Designing a Minibinder for a HicB-like Antitoxin

A tryptophan at the end of a short strand marks this site on the target, a HicB-like antitoxin domain-containing protein. Nearby lie an alanine-rich helix and several acidic side chains. The structures and effects described here come from computation, so they are plausible but untested by experiment.

Target sequence: MPHYLIEIFWSDEDDGYIATVPDLPGCSAWGKTQTEAAREIEPAMTAWIDACRKSGDPIPNPSTQARQAA

Starting binder: MSEEEEEAEIFANLLKSFAPEEPERAKEVAERHKKKLKGEELEEAIILLLKIAKSGKREKKRKVLEKLAEAETAEEIIKALKEIVEEIKKELAQ

Modelled complex:
Amino acid sequence: MPHYLIEIFWSDEDDGYIATVPDLPGCSAWGKTQTEAAREIEPAMTAWIDACRKSGDPIPNPSTQARQAA
Amino acid sequence: MSEEEEEAEIFANLLKSFAPEEPERAKEVAERHKKKLKGEELEEAIILLLKIAKSGKREKKRKVLEKLAEAETAEEIIKALKEIVEEIKKELAQ
């Protein structure tokens, strides 16, 4: 699994936290908490990437630069 | 796990990701249909779901869940997915 950036944010419309993967368009998940959303995005990412392999689509590279912990 | 079982899990996990605000309903629909799709139909369904996912259109993903909740056969599943892909193509062409 490449090291993709995962964004997690609160959504009033969905009454919960949404996890998204900017480098994987349309890959998303929901959770009541940030931790649950982070847990749910993992199988979504795996399925998205595995679907690319089945379709012959290129798997996007992570676009983020390496970062240091503060 | 067999290749077909792996593909069925891909299908189910993609579909679950389409309605993040309705996780229990999406899980139920995914589990019902992953056993109905076999061989070429399962592979085609995965490709169609990926196209819909990449559109980034929330209303199209929601429509997938609604249509698949009503579908009873693999043929109905594929027809519904193809129709939604065609809608996306028409909207992009405008």

The binder has 94 residues and meets the target with its first and third helices, a loop, and parts of two other helices. Each design mutates the baseline, meaning the best binder so far, and is compared with it.

1. What does E43D do in the binder's third helix? Prediction: The mutation is expected to be neutral. Glu43 only grazes the target's Lys54, while Asp43 packs against it and forms a salt bridge. The binder's Glu3 loses its own bridge to that lysine, so one charge pair may simply replace another. The baseline stays.

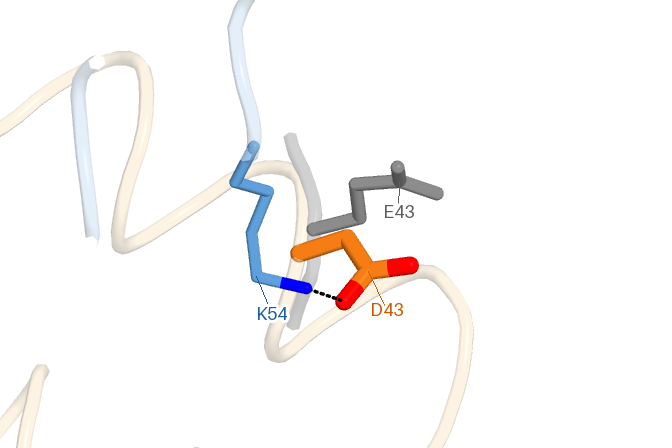
E43D beside the target's Lys54, with the old side chain in gray, the new one in orange and target residues in blue. Each close-up shows one of several predicted models, with close polar atoms joined by dashes; only those that persist from model to model count as bonds in the text.

2. How does F18M in the first helix fare? Prediction: Computed binding goes up, and Met18 joins the baseline. Neither side chain holds a lasting contact with the target, so the effect is probably indirect. The binder's Ser17 gains hydrogen bonds to the backbone of the target's Gly26 and Ser28, and Pro20 settles against Ser28, while Lys61 loses its bond to Gly26.

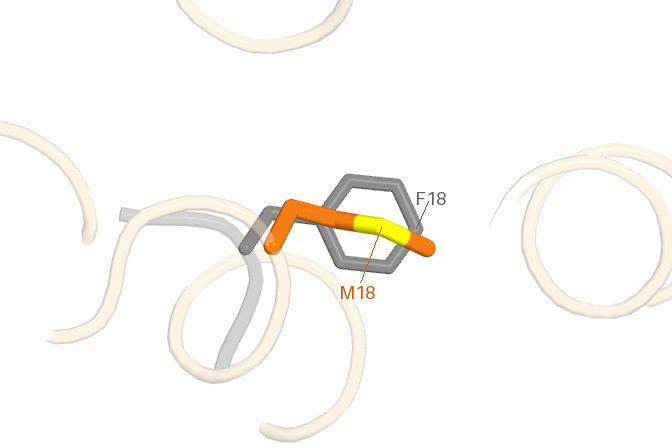
F18M, with no target residue close enough to be shown.

3. What happens when I10K is paired with K61S? Prediction: This design is expected to be a weaker binder and is dropped. Ile10, in the first helix, rests on the target's Asp50 and Lys54. Lys10 rests on Ala47 and Asp50 and forms a salt bridge with the latter, but the binder's Leu14 leaves Ala47. Ser61 gives up the lysine's faint contact with the target's Gly26 and Ser28. Either mutation could be responsible.

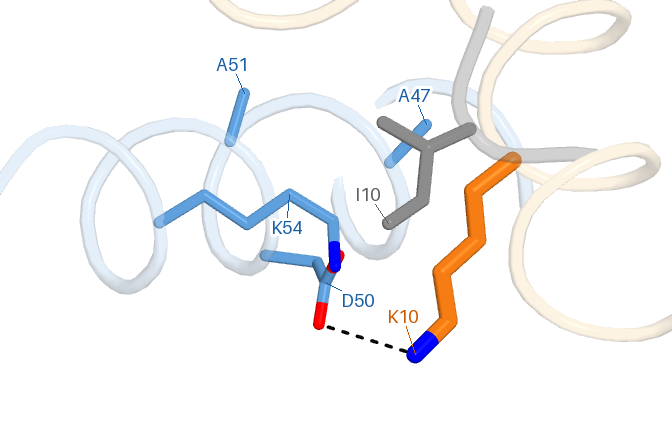
I10K with the target's Ala47, Asp50, Ala51 and Lys54.

4. What about reversing a charge in the fourth helix with K61E? Prediction: The predicted effect is negative, so Lys61 remains. The lysine brushes the target's Gly26 and Ser28, and glutamate brushes only Gly26. So small a change in contacts does not explain the result.

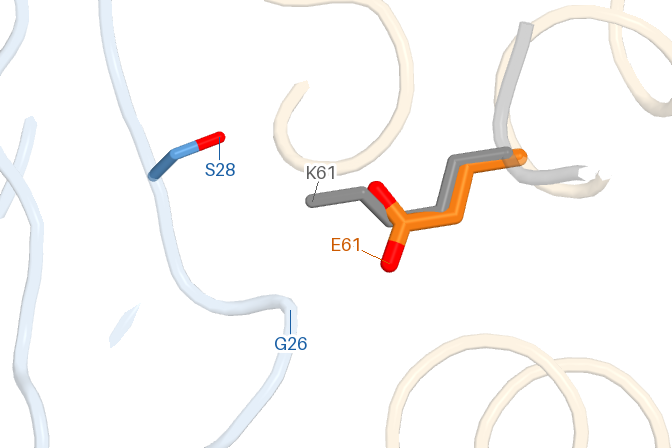
K61E near the target's Gly26 and Ser28.

5. How does the interface respond to I10R? Prediction: The mutation is predicted to destabilize the complex severely and is discarded. Arg10 forms a salt bridge with the target's Asp50, but replaces isoleucine's packing on the target's Lys54 with a nearby positive charge. The binder's Ser17 also loses its bond to Gly26. In this baseline, repulsion may outweigh the new bridge.

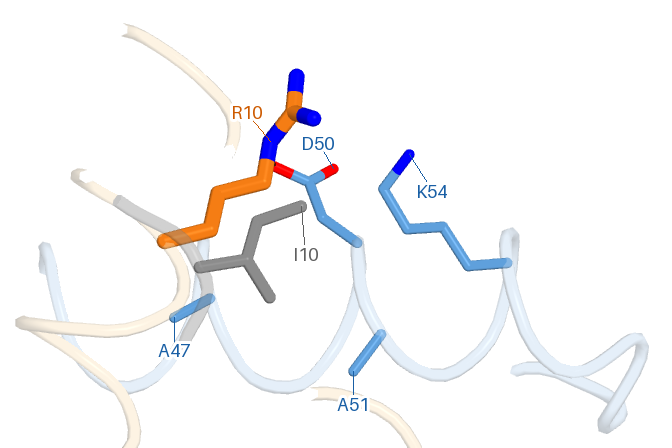
I10R with the target's Ala47, Asp50, Ala51 and Lys54.

6. And the uncharged I10Q? Prediction: Computed binding goes down, and Ile10 stays. Glutamine keeps the contact with the target's Asp50 but loses the one with Lys54. Charge alone therefore seems not to account for this position, and isoleucine's compact, nonpolar shape may matter too.

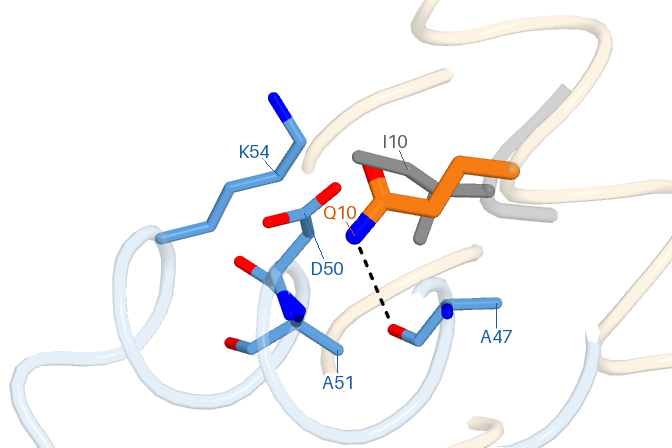
I10Q with the target's Ala47, Asp50, Ala51 and Lys54.

7. What does L50Y change in the third helix? Prediction: The mutation is predicted to be beneficial and enters the baseline. Leu50 lies against the target's Trp48, Ala51 and Cys52. Tyrosine keeps these partners, extends to Ser55 and Asp57, and hydrogen-bonds to Asp57. A ring with a polar tip appears well matched to a nonpolar patch with an acidic rim.

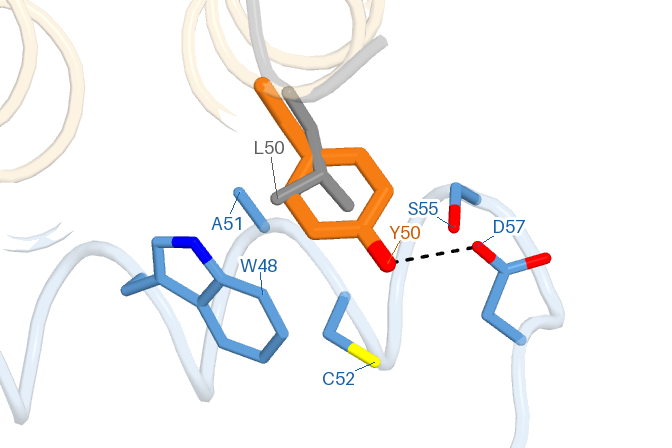
L50Y with the target's Trp48, Ala51, Cys52, Ser55 and Asp57.

8. One helical turn away, what does I47Q do? Prediction: The design is expected to be a much weaker binder and is set aside. Ile47 covers the target's Lys54 and Ser55. Glutamine keeps Ser55 and hydrogen-bonds to the backbone of Ala51, but no longer packs on Lys54, and neither do the binder's Glu7 and Ile46. The new bond seems a poor substitute for nonpolar cover.

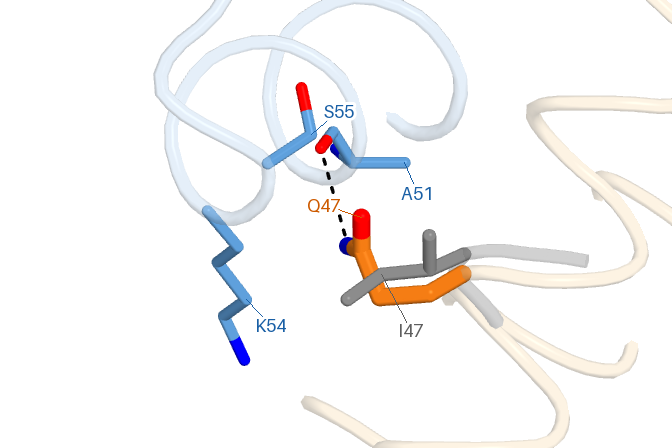
I47Q with the target's Ala51, Lys54 and Ser55.

9. How does N13E in the first helix compare? Prediction: It is predicted to stabilize the complex, and Glu13 is carried forward. Asparagine hardly reaches the target's Pro43 and Ala47, whereas the longer glutamate packs on both. That fit apparently outweighs the like charge of the target's nearby Glu40.

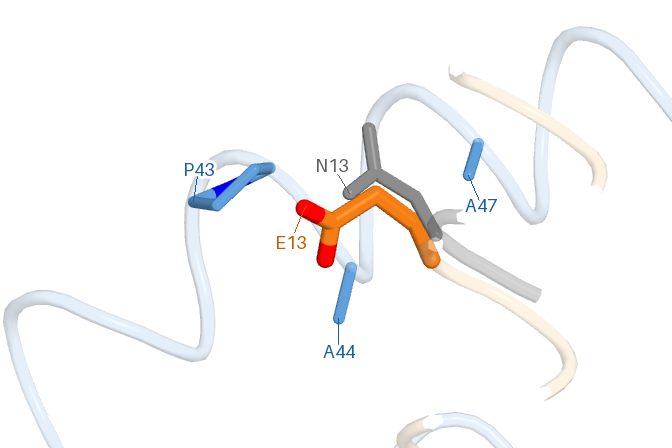
N13E with the target's Pro43, Ala44 and Ala47.

10. What if Y50S swaps the ring for a small side chain? Prediction: Computed binding falls sharply, so Tyr50 is retained. Serine just skims the target's Ala51, giving up the packing from Trp48 to Asp57 and the hydrogen bond to Asp57. A hydroxyl seems of little use here without the ring to fill the space and position it.

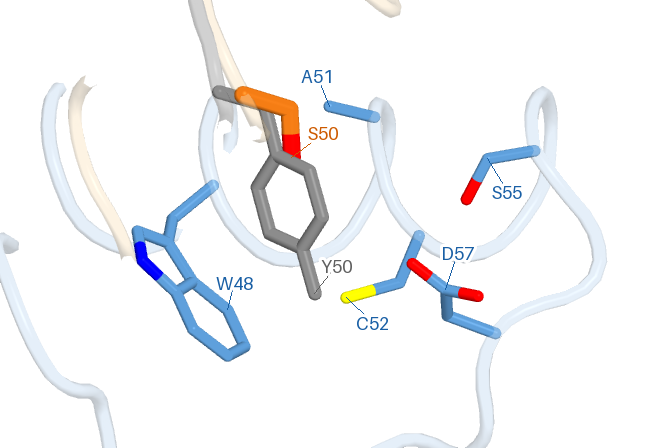
Y50S with the target's Trp48, Ala51, Cys52, Ser55 and Asp57.

11. What does I47E do next to the target's Lys54? Prediction: The mutation is predicted to be strongly deleterious and is not kept. Glutamate makes no salt bridge with that lysine and only grazes Ser55, where isoleucine packs on both. The binder's own Lys54 also comes off the target's Trp48. As with glutamine, a polar side chain appears ill suited to this spot.

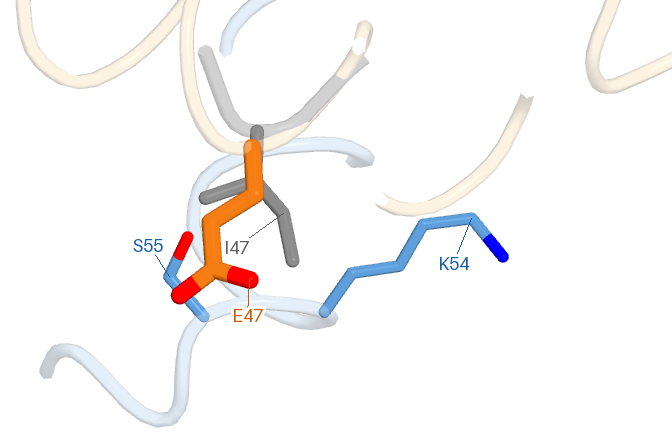
I47E with the target's Lys54 and Ser55.

12. How do P23K and A53L act together? Prediction: The predicted effect is positive, and both join the baseline. Pro23, in the second helix, simply rests on the target's Trp30. Lysine preserves that contact, hydrogen-bonds to the Trp30 backbone and forms salt bridges with Glu36 and Glu40. In the third helix, Leu53 packs on the target's Gly26, which alanine scarcely reaches. Both look useful, but their contributions cannot be separated.

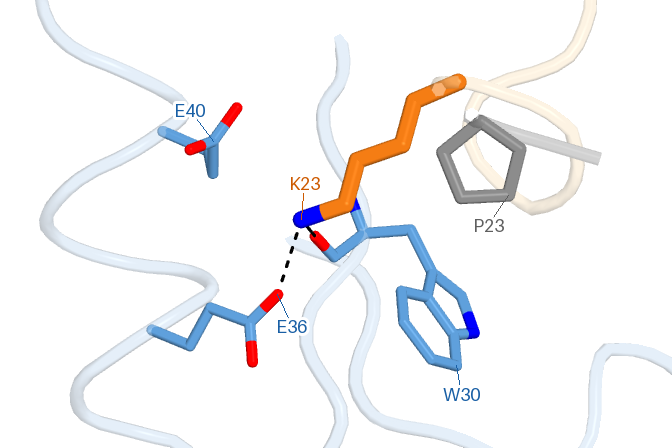
P23K with the target's Trp30, Glu36 and Glu40.

13. What happens with I10R and T73S on this baseline? Prediction: Computed binding is essentially unchanged, and neither is adopted. Ile10 now packs on the target's Ala47 and Asp50, and arginine does the same, with neither the salt bridge nor the close like charge of design 5. Position 73, in a loop, has no stable target contact either way. Arginine's cost may depend on its surroundings, though a contribution from T73S cannot be excluded.

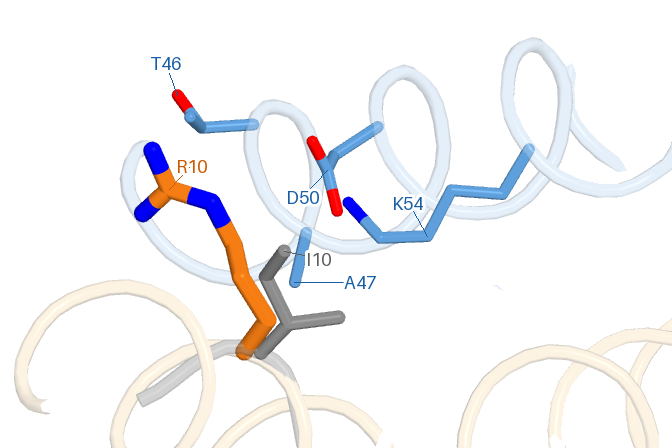
I10R with the target's Thr46, Ala47, Asp50 and Lys54.

14. How does P20I affect the loop after the first helix? Prediction: The mutation is predicted to destabilize the complex, so Pro20 stays. Proline lies along the target's Ser28, Ala29 and Trp30. Isoleucine keeps only Trp30 of these and touches Asp14. The binder's Ser17 loses a backbone hydrogen bond to Ser28, and Lys16 loses its salt bridge to Glu40. Proline's rigidity may hold this stretch in place.

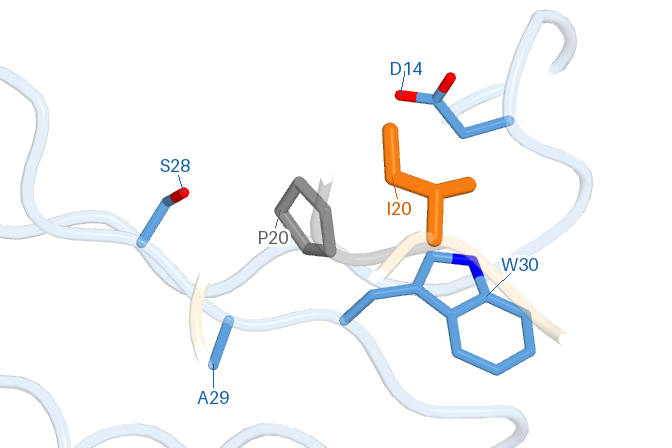
P20I with the target's Asp14, Ser28, Ala29 and Trp30.

15. What does the bulkier I47W do? Prediction: It is predicted to be neutral, leaving the baseline as it is. Tryptophan packs on the target's Ser55 but not Lys54, while the binder's Arg62 gains a salt bridge to Asp14. Glutamine and glutamate also lose Lys54 and fare far worse, which suggests that nonpolar bulk matters more than that particular contact.

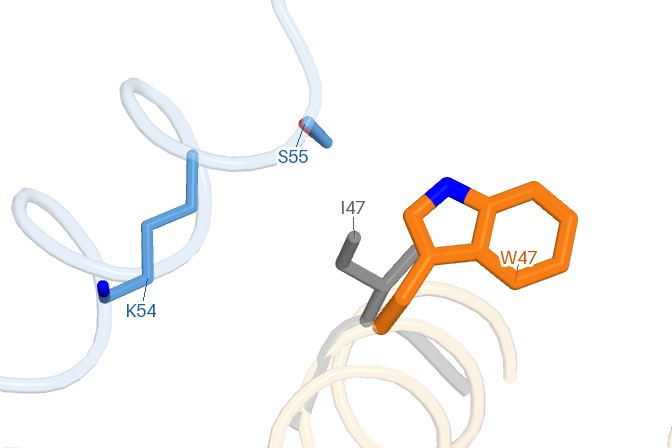
I47W with the target's Lys54 and Ser55.

16. What do S17D and E21D do along the target's strand? Prediction: The pair is expected to give a weaker binder and is rejected. Asp17 packs on and hydrogen-bonds to the target's Ser28, but lacks the bond that Ser17 makes through its own backbone. Asp21 loses glutamate's packing on the target's Asp14 and Trp30 while staying near Asp14's negative charge. The binder's Pro20 also slips off Ser28 and Ala29. Neither mutation can be blamed alone.

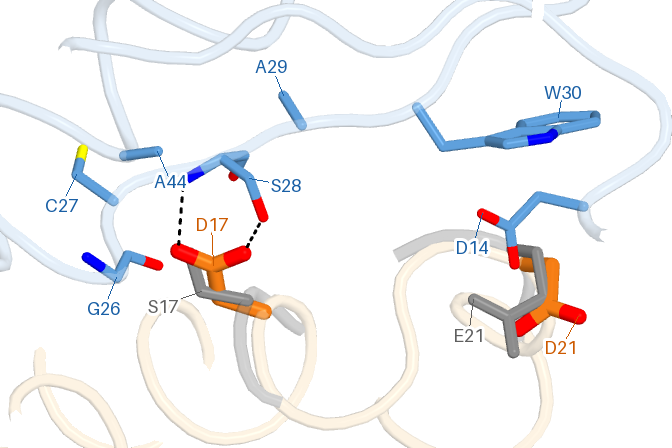
S17D and E21D with the target's Asp14, Ser28, Ala29, Trp30 and neighboring residues.

The best binder overall is design 12, which carries N13E, F18M, P23K, L50Y and A53L. It is predicted to bind far better than the starting design, and its interface is modelled with confidence.

Final binder: MSEEEEEAEIFAELLKSMAPEEKERAKEVAERHKKKLKGEELEEAIILLYKILKSGKREKKRKVLEKLAEAETAEEIIKALKEIVEEIKKELAQ

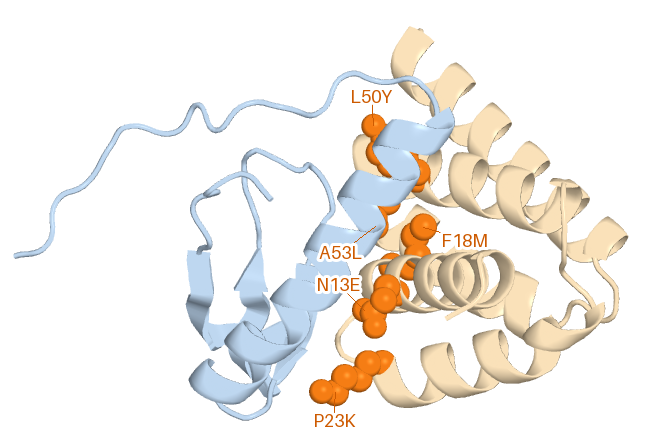
The final complex, with the target in pale blue, the binder in pale orange and the side chains that differ from the start as orange spheres.

So what does this target want? Against its helix, the predictions favor broad packing. Binder position 50 does best with tyrosine, spanning the target's Trp48 to Asp57, and position 47 needs a nonpolar side chain over Ser55. Isoleucine is the safest choice at position 10, and glutamate at 13 reaches the target's Pro43 and Ala47.

Along the target's strand, the predictions favor Ser17 for hydrogen bonding and Pro20 for its fit beside Trp30, with Met18 helping indirectly. Lys23 and Leu53 are favored as a pair. At the edges, the binder's Lys16, Lys23, Lys54 and Arg58 meet acidic target residues, and its Glu7 pairs with the target's Lys54.

The predictions argue against shrinking position 50, putting glutamine or glutamate at 47, making 61 acidic, swapping Pro20 for isoleucine, or placing aspartates at both 17 and 21. Above all, they caution against trading good packing for an isolated salt bridge or hydrogen bond.